User: What surface of the target does this nanobody cover? The target is the BRCT domain of DNA ligase from Methylacidiphilum infernorum.

Target: ASSGTLSGKTFVITGTLSEPRESIAQKIISKGGRVSNSLSRKTSYLVVGSDPGSKLQEAKKLGIPLINEQELLEMLHGG

Starting nanobody: QVQLQESGGGLVQAGGSLRLSCAASGNVSIIYENGWYRQAPGKEREFVAAIFRSGRIEYADSVKGRFTISRDNAKNTVYLQMNSLKPEDTAVYYCASNFNRYWGQGTQVTVSS

Predicted starting complex, target first:
């Protein structure tokens, strides 16, 4: 089991981020988090970039908190 | 390294208002997000509101327009103003910081008709 600061947290990314998606996903994983391609009730956060697709409305219906890329980067830097 | 303590819960009539407070102590300089969650009997804990270091605020759809989150940086305290309360708002309310890394003990809010 991971002991990182994001352990137990699952992220879904929608839209376009300023960094490559793979780079962001690796940062999340390095801190103990998981990245999924689909939303569920167990999704911790939807990371919303530019031009988000249908996942935005789905997250709102599921009550999943939305965060932007800057907020995710603050979370990743732990400070 | 961060302690959070809620206050302000209680019993209130439907249509009424309450203001919850979440005081932070310890290494407060590391806080980059504050949030409120709630858990009603027999339900999973659900997101209510969050305020980020930038000042951006996020609300769950079920409370938008009725609840207001705010922050007093001088007091290291986050508030949840709850207006137009409904019986379905009855729950234990928890404050959290840094995306659920730190949690308070919870405060009971009971809304009666």
């Amino acid at each position: 089991a991971s002991s990182g600061t994001l352990s137990g947290k699952t992220f879904v990314i929608t839209g376009t981020l300023s960094e490559p998606r793979e780079s962001i996903a690796q940062k999340i994983i390095s801190k103990g988090g998981r990245v999924s391609n689909s939303l569920s009730r167990k999704t911790s956060y939807l990371v919303v970039g530019s031009d988000p697709g249908s996942k935005l409305q789905e997250a709102k219906k599921l009550g999943i908190p939305l965060i932007n890329e800057q907020e995710l980067l603050e979370m990743l830097h732990g400070g | 390294q961060v302690q959070l303590q809620e206050s302000g819960g209680g019993l209130v009539q439907a249509g009424g208002s309450l203001r919850l407070s979440c005081a932070a102590s310890g290494n407060v300089s590391i806080i980059y997000e504050n949030g409120w969650y709630r858990q009603a009997p027999g339900k999973e804990r659900e997101f209510v509101a969050a305020i980020f270091r930038s000042g951006r605020i996020e609300y769950a759809d079920s409370v938008k327009g009725r609840f207001t989150i705010s922050r007093d940086n001088a007091k290291n305290t986050v508030y949840l103003q709850m207006n137009s309360l409904k019986p379905e708002d009855t729950a234990v309310y928890y404050c959290a910081s840094n995306f659920n890394r730190y949690w308070g003990q919870g405060t009971q809010v009971t809304v009666s008709s």

Expert: The surface of interest spans the target's strand residues K9 and Y45, a loop from G63 to N68, and a helix carrying E71, E74 and M75. The starting nanobody has no reliable placement on the target. All structures and binding changes here are computational predictions, not observations. Numbering is sequential along each chain, not by an antibody scheme.

User: What does F to W at position 99, in the binder's CDR3, do?

Expert: It is predicted to be neutral, so the starting design remains the current lead. With either aromatic ring, the pose is too uncertain to assign contacts.

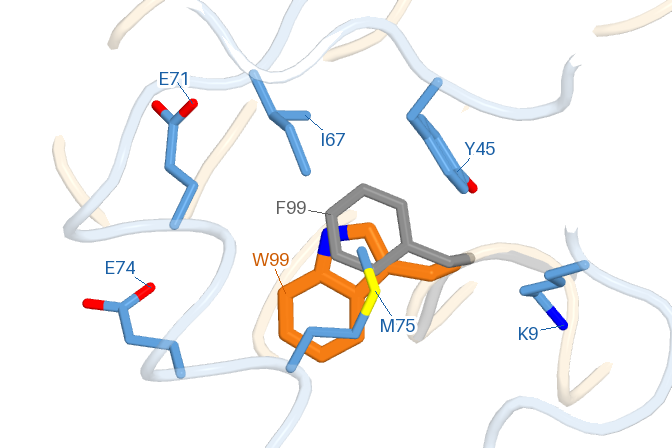
F to W at binder position 99 near target Y45 and M75, with the old side chain gray, the new orange and target residues blue. Throughout, dashed lines are the polar contacts of just the one model drawn; the text counts only contacts that most of the models share.

User: What about F to V at position 99 with R to K at position 101?

Expert: Computed binding goes down. These CDR3 swaps shrink a hydrophobic side chain and alter a basic one, but without a dependable pose neither can be singled out.

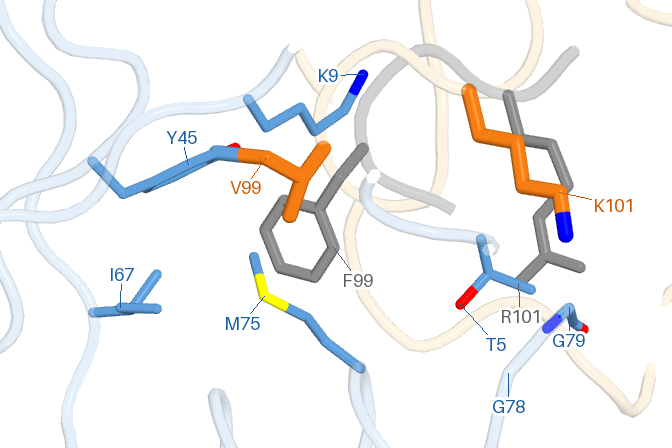
F to V at 99 and R to K at 101, with target T5, Y45 and M75.

User: And F to Y at position 52, in CDR2, with F to I at position 99?

Expert: The pair is predicted to weaken binding. One site gains a hydroxyl and the other loses its ring, but the placement stays unresolved and offers no explanation.

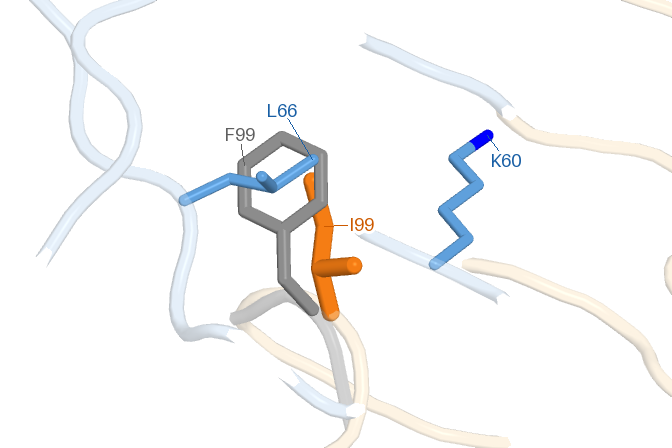
F to I at 99, with the old binder laid onto the new pose, beside target K60 and L66.

User: F to L at position 52 with R to Y at position 56?

Expert: This design is predicted to be deleterious. CDR2 loses a positive charge and has a ring in a different place, though no trustworthy contacts show which matters.

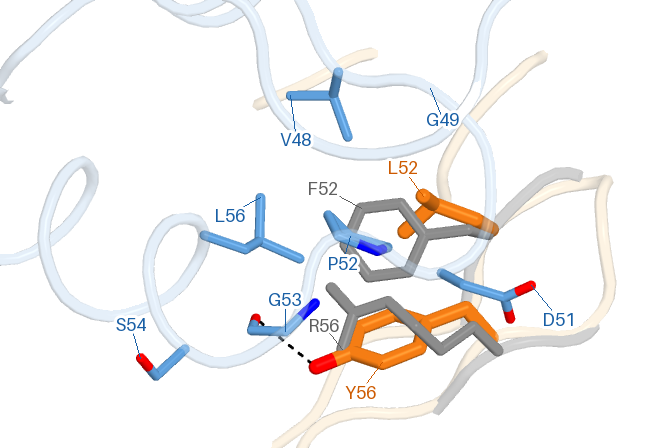
F to L at 52 and R to Y at 56, with the old binder laid onto the new pose, beside target D51, P52 and S54.

User: How about Y to G at position 32, in CDR1, with F to K at position 52?

Expert: Computed binding drops, and the start is still the current lead. Both swaps remove aromatic rings, but the uncertain pose leaves the cause open.

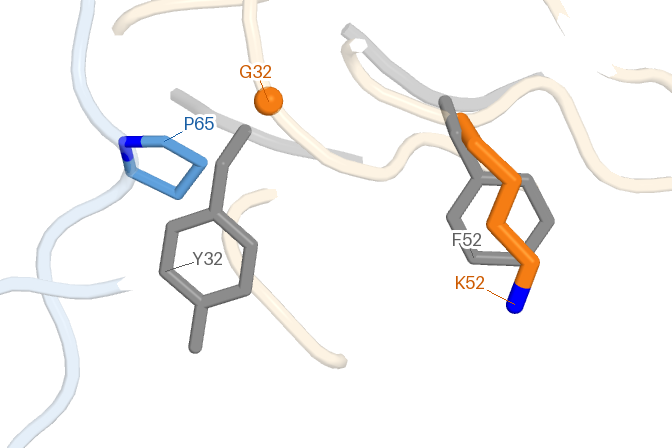
Y to G at 32 and F to K at 52, with the old binder laid onto the new pose, beside target P65.

User: What happens with E to Q at position 58, in CDR2?

Expert: It is predicted to strengthen binding, and this becomes the current lead. A credible pose emerges, with the binder's Q58 resting against target P65 and L66 and hydrogen bonding to the L66 backbone. A neutral amide can donate hydrogen bonds and is easier to bury than a carboxylate, which may suit this largely nonpolar loop.

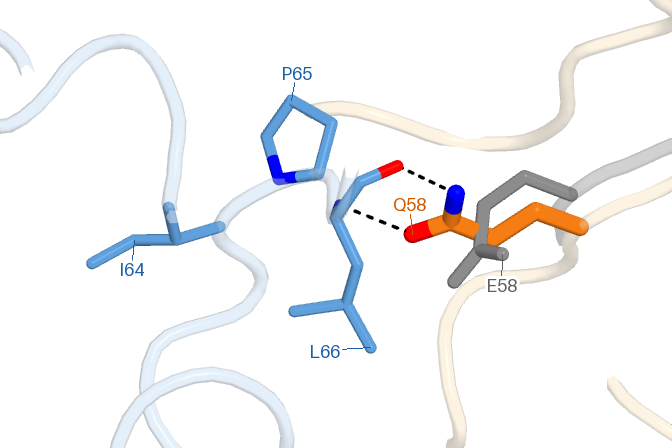
E to Q at 58, with target I64, P65 and L66.

User: Now F to L at position 52, on its own?

Expert: Computed binding falls. The binder's F52 lies against target I67 and E71, whereas with leucine the pose becomes uncertain. Leucine is hydrophobic too, so the ring's size and flat shape probably matter.

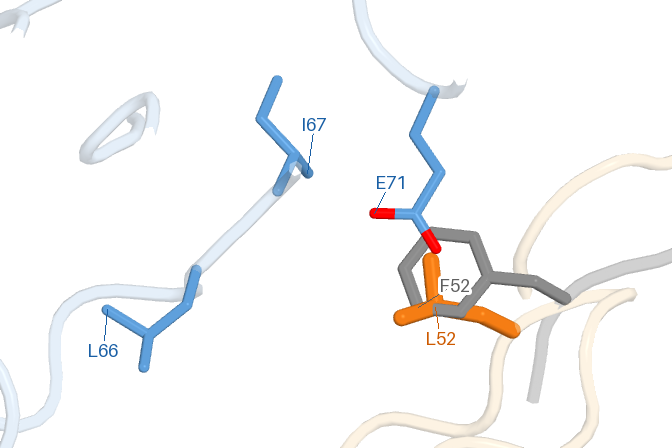
F to L at 52, with target L66, I67 and E71.

User: And F to Y at position 99?

Expert: This is predicted to strengthen binding greatly, making it the current lead. The binder's F99 sits against target Y45, I67 and M75. Y99 keeps Y45 and M75, trades I67 for E71, and hydrogen bonds to E74, while its backbone hydrogen bond moves from Y45 to K9.

Elsewhere, binder R53 gains contact and a salt bridge with target E74, and binder Y32 eases off M75. Tyrosine plausibly fits because its ring covers nonpolar surface while its hydroxyl reaches an acid.

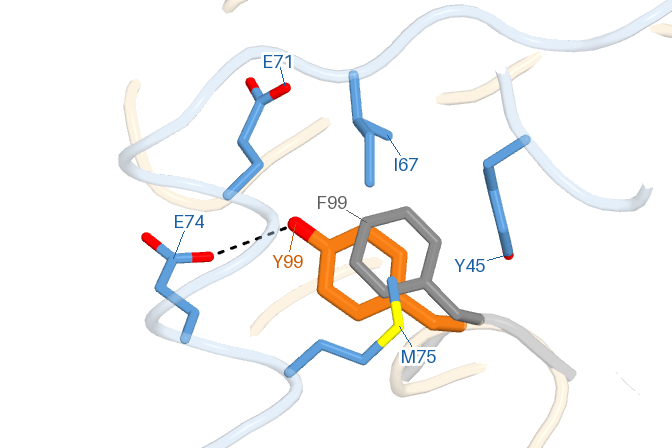
F to Y at 99, with target Y45, I67, E71, E74 and M75.

User: R to K at position 101, by itself?

Expert: The swap is predicted to be neutral and is not kept. The binder's R101 only grazes target T5, and lysine finds no lasting partner, so there seems little to lose.

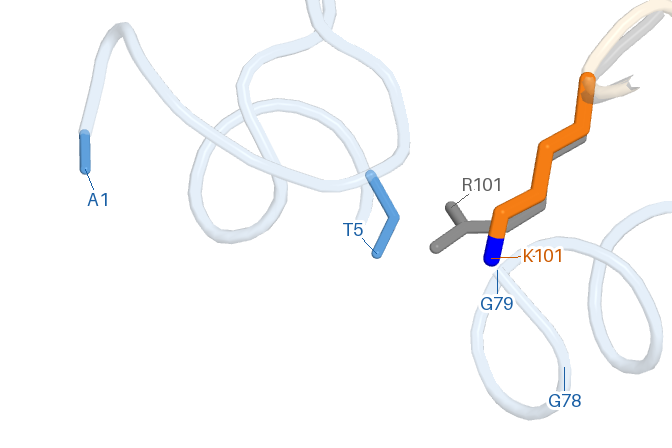
R to K at 101, with target T5, G78 and G79.

User: What of Y to R at position 32?

Expert: Computed binding hardly moves, so the current lead stays. The binder's Y32 just brushes target E74, M75 and G78. Arginine settles against E74, as does binder Y99, but it forms no salt bridge despite the opposite charges.

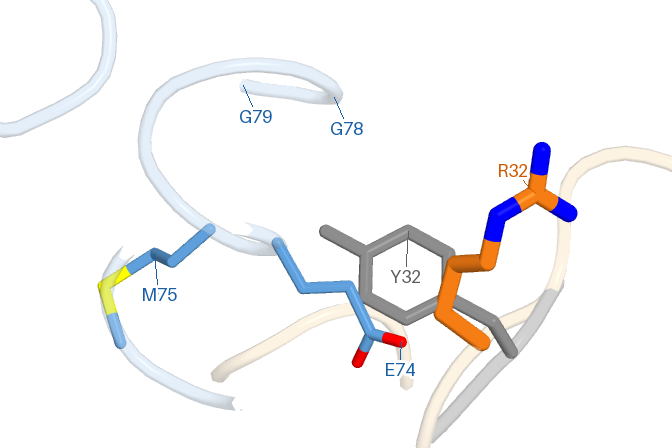
Y to R at 32, with target E74, M75 and G78.

User: Q to N at position 58?

Expert: It is predicted to be deleterious. Asparagine keeps the contact and backbone hydrogen bond with target L66 but loses P65, and a new contact between binder D61 and target K60 does not compensate. Being one carbon shorter, it probably cannot cover the loop as glutamine does.

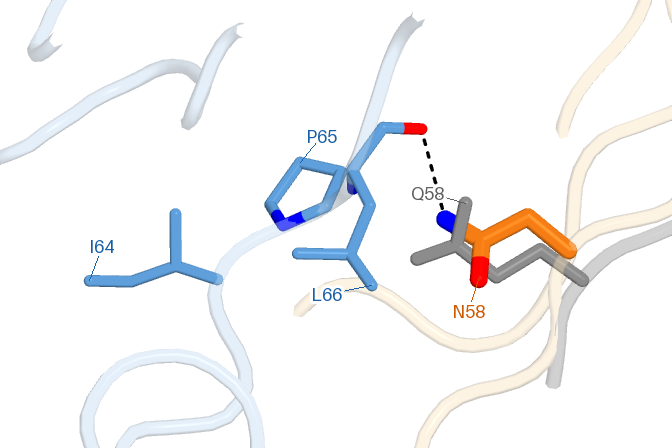
Q to N at 58, with target I64, P65 and L66.

User: What about R to G at position 53 with Y to E at position 99?

Expert: Computed binding goes down sharply, and the pose is no longer dependable. The design removes the binder arginine that pairs with target E74 and the ring that covers Y45 and M75. An acid near target E71 and E74 could also be repelled, though the two swaps' effects cannot be separated.

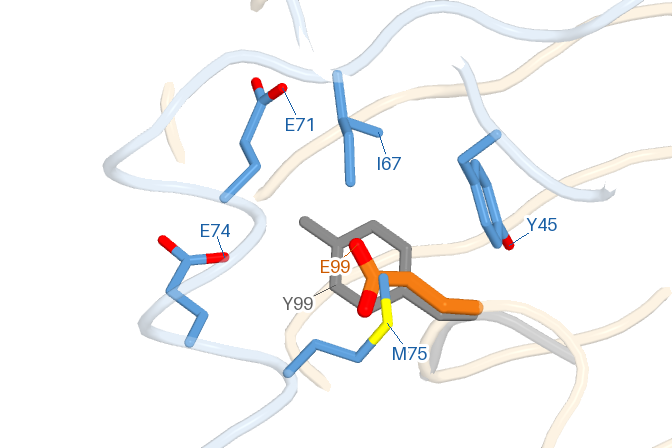
Y to E at 99, with the variant laid onto the earlier design's pose, beside target Y45, E71 and E74.

User: F to H at position 52?

Expert: Histidine is predicted to weaken binding severely. It keeps phenylalanine's contact with target E71 and adds a hydrogen bond there, but lets go of I67. Binder R53 also loses its contact and salt bridge with E74, while R101 picks up contact and a hydrogen bond with the target's G79. Nonpolar cover for I67 seems worth more than these new bonds.

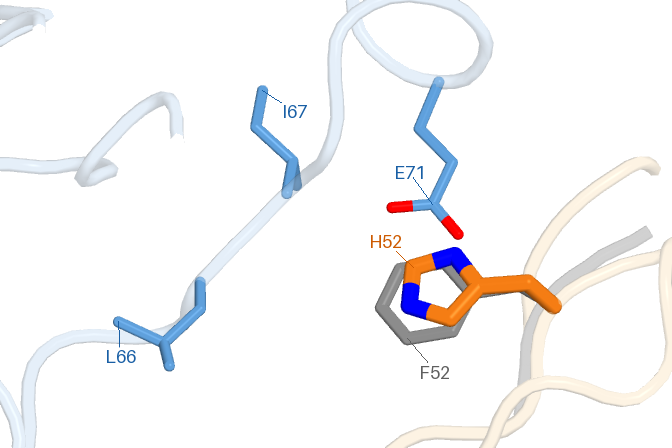
F to H at 52, with target L66, I67 and E71.

User: And R to K at position 56?

Expert: That is predicted to be strongly deleterious. The binder's R56 hydrogen bonds to the target's L66 backbone and forms a salt bridge with E71, but with lysine no reliable pose remains. Charge alone appears insufficient: arginine's broad guanidinium group can probably serve both partners at once.

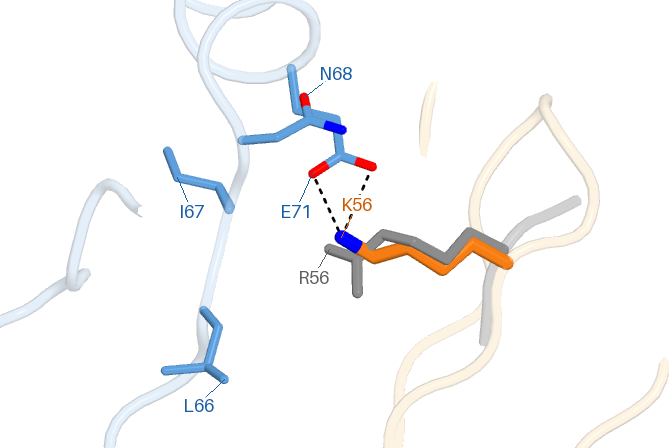
R to K at 56, with target L66, N68 and E71.

User: How does F to N at position 52 fare?

Expert: Computed binding falls steeply. Like histidine, asparagine touches and hydrogen bonds to target E71 but gives up I67. Binder Y99 also loses its hydrogen bond to E74. Again, a smaller polar group seems a poor substitute for the phenyl ring.

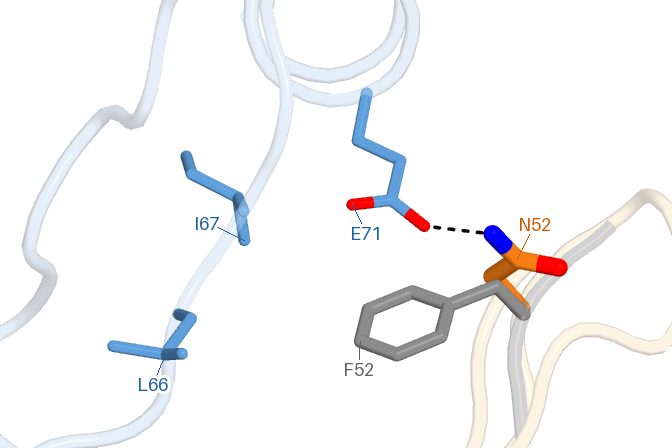
F to N at 52, with target L66, I67 and E71.

User: Y to S at position 32 with N to A at position 100?

Expert: Together they are predicted to be beneficial, and this design becomes the current lead. The binder's S32 sits against target E74, which tyrosine only skims, while A100, like the asparagine, lightly touches K9 and Y45. Binder Y99 gains contact with E74, and its backbone hydrogen bond returns from K9 to Y45. Smaller neighbors may let Y99 settle, but neither swap can be credited alone.

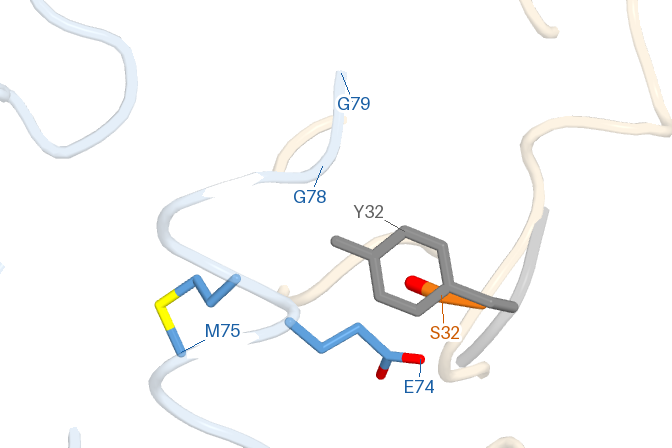
Y to S at 32, with target E74, M75 and G78.

User: And Q to V at position 58?

Expert: Valine is predicted to weaken binding greatly, and the placement becomes uncertain. Its short, branched side chain cannot make glutamine's hydrogen bond to the target's L66 backbone and may not span P65 and L66.

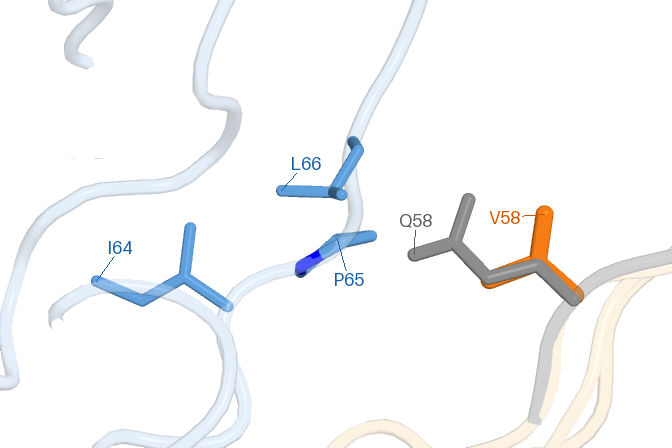
Q to V at 58, with the variant laid onto the earlier design's pose, beside target P65 and L66.

User: Which design comes out best, and what does this target want?

Expert: The best carries Y to S at position 32, E to Q at position 58, F to Y at position 99 and N to A at position 100. It has a confidently modelled interface and is predicted to bind far better than the start.

Its sequence: QVQLQESGGGLVQAGGSLRLSCAASGNVSIISENGWYRQAPGKEREFVAAIFRSGRIQYADSVKGRFTISRDNAKNTVYLQMNSLKPEDTAVYYCASNYARYWGQGTQVTVSS

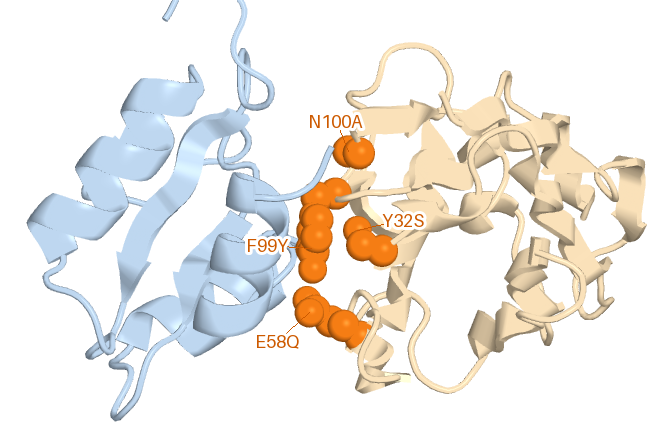
The whole final complex, target pale blue and binder pale orange, with side chains that differ from the start as orange spheres.

The predictions favor an interface carried by CDR2 and position 99 of CDR3. The binder needs a phenyl ring at 52 against target I67 and E71, arginine at 56 linking the L66 backbone to E71, and a long, neutral amide at 58 along P65 and L66. Tyrosine at 99 covers target Y45 and M75 and hydrogen bonds to E74.

Binder R53 adds a salt bridge to E74, and framework residues E44 and F47 meet target K42 and P65, though none is changed in isolation. Small residues at 32 and 100 are favored as a pair, and 101 accepts arginine or lysine.

The predictions argue against smaller or polar replacements at 52, lysine at 56, and acidic or shorter side chains at 58. Nonaromatic residues at 99 also look unpromising, although they appear only alongside other swaps.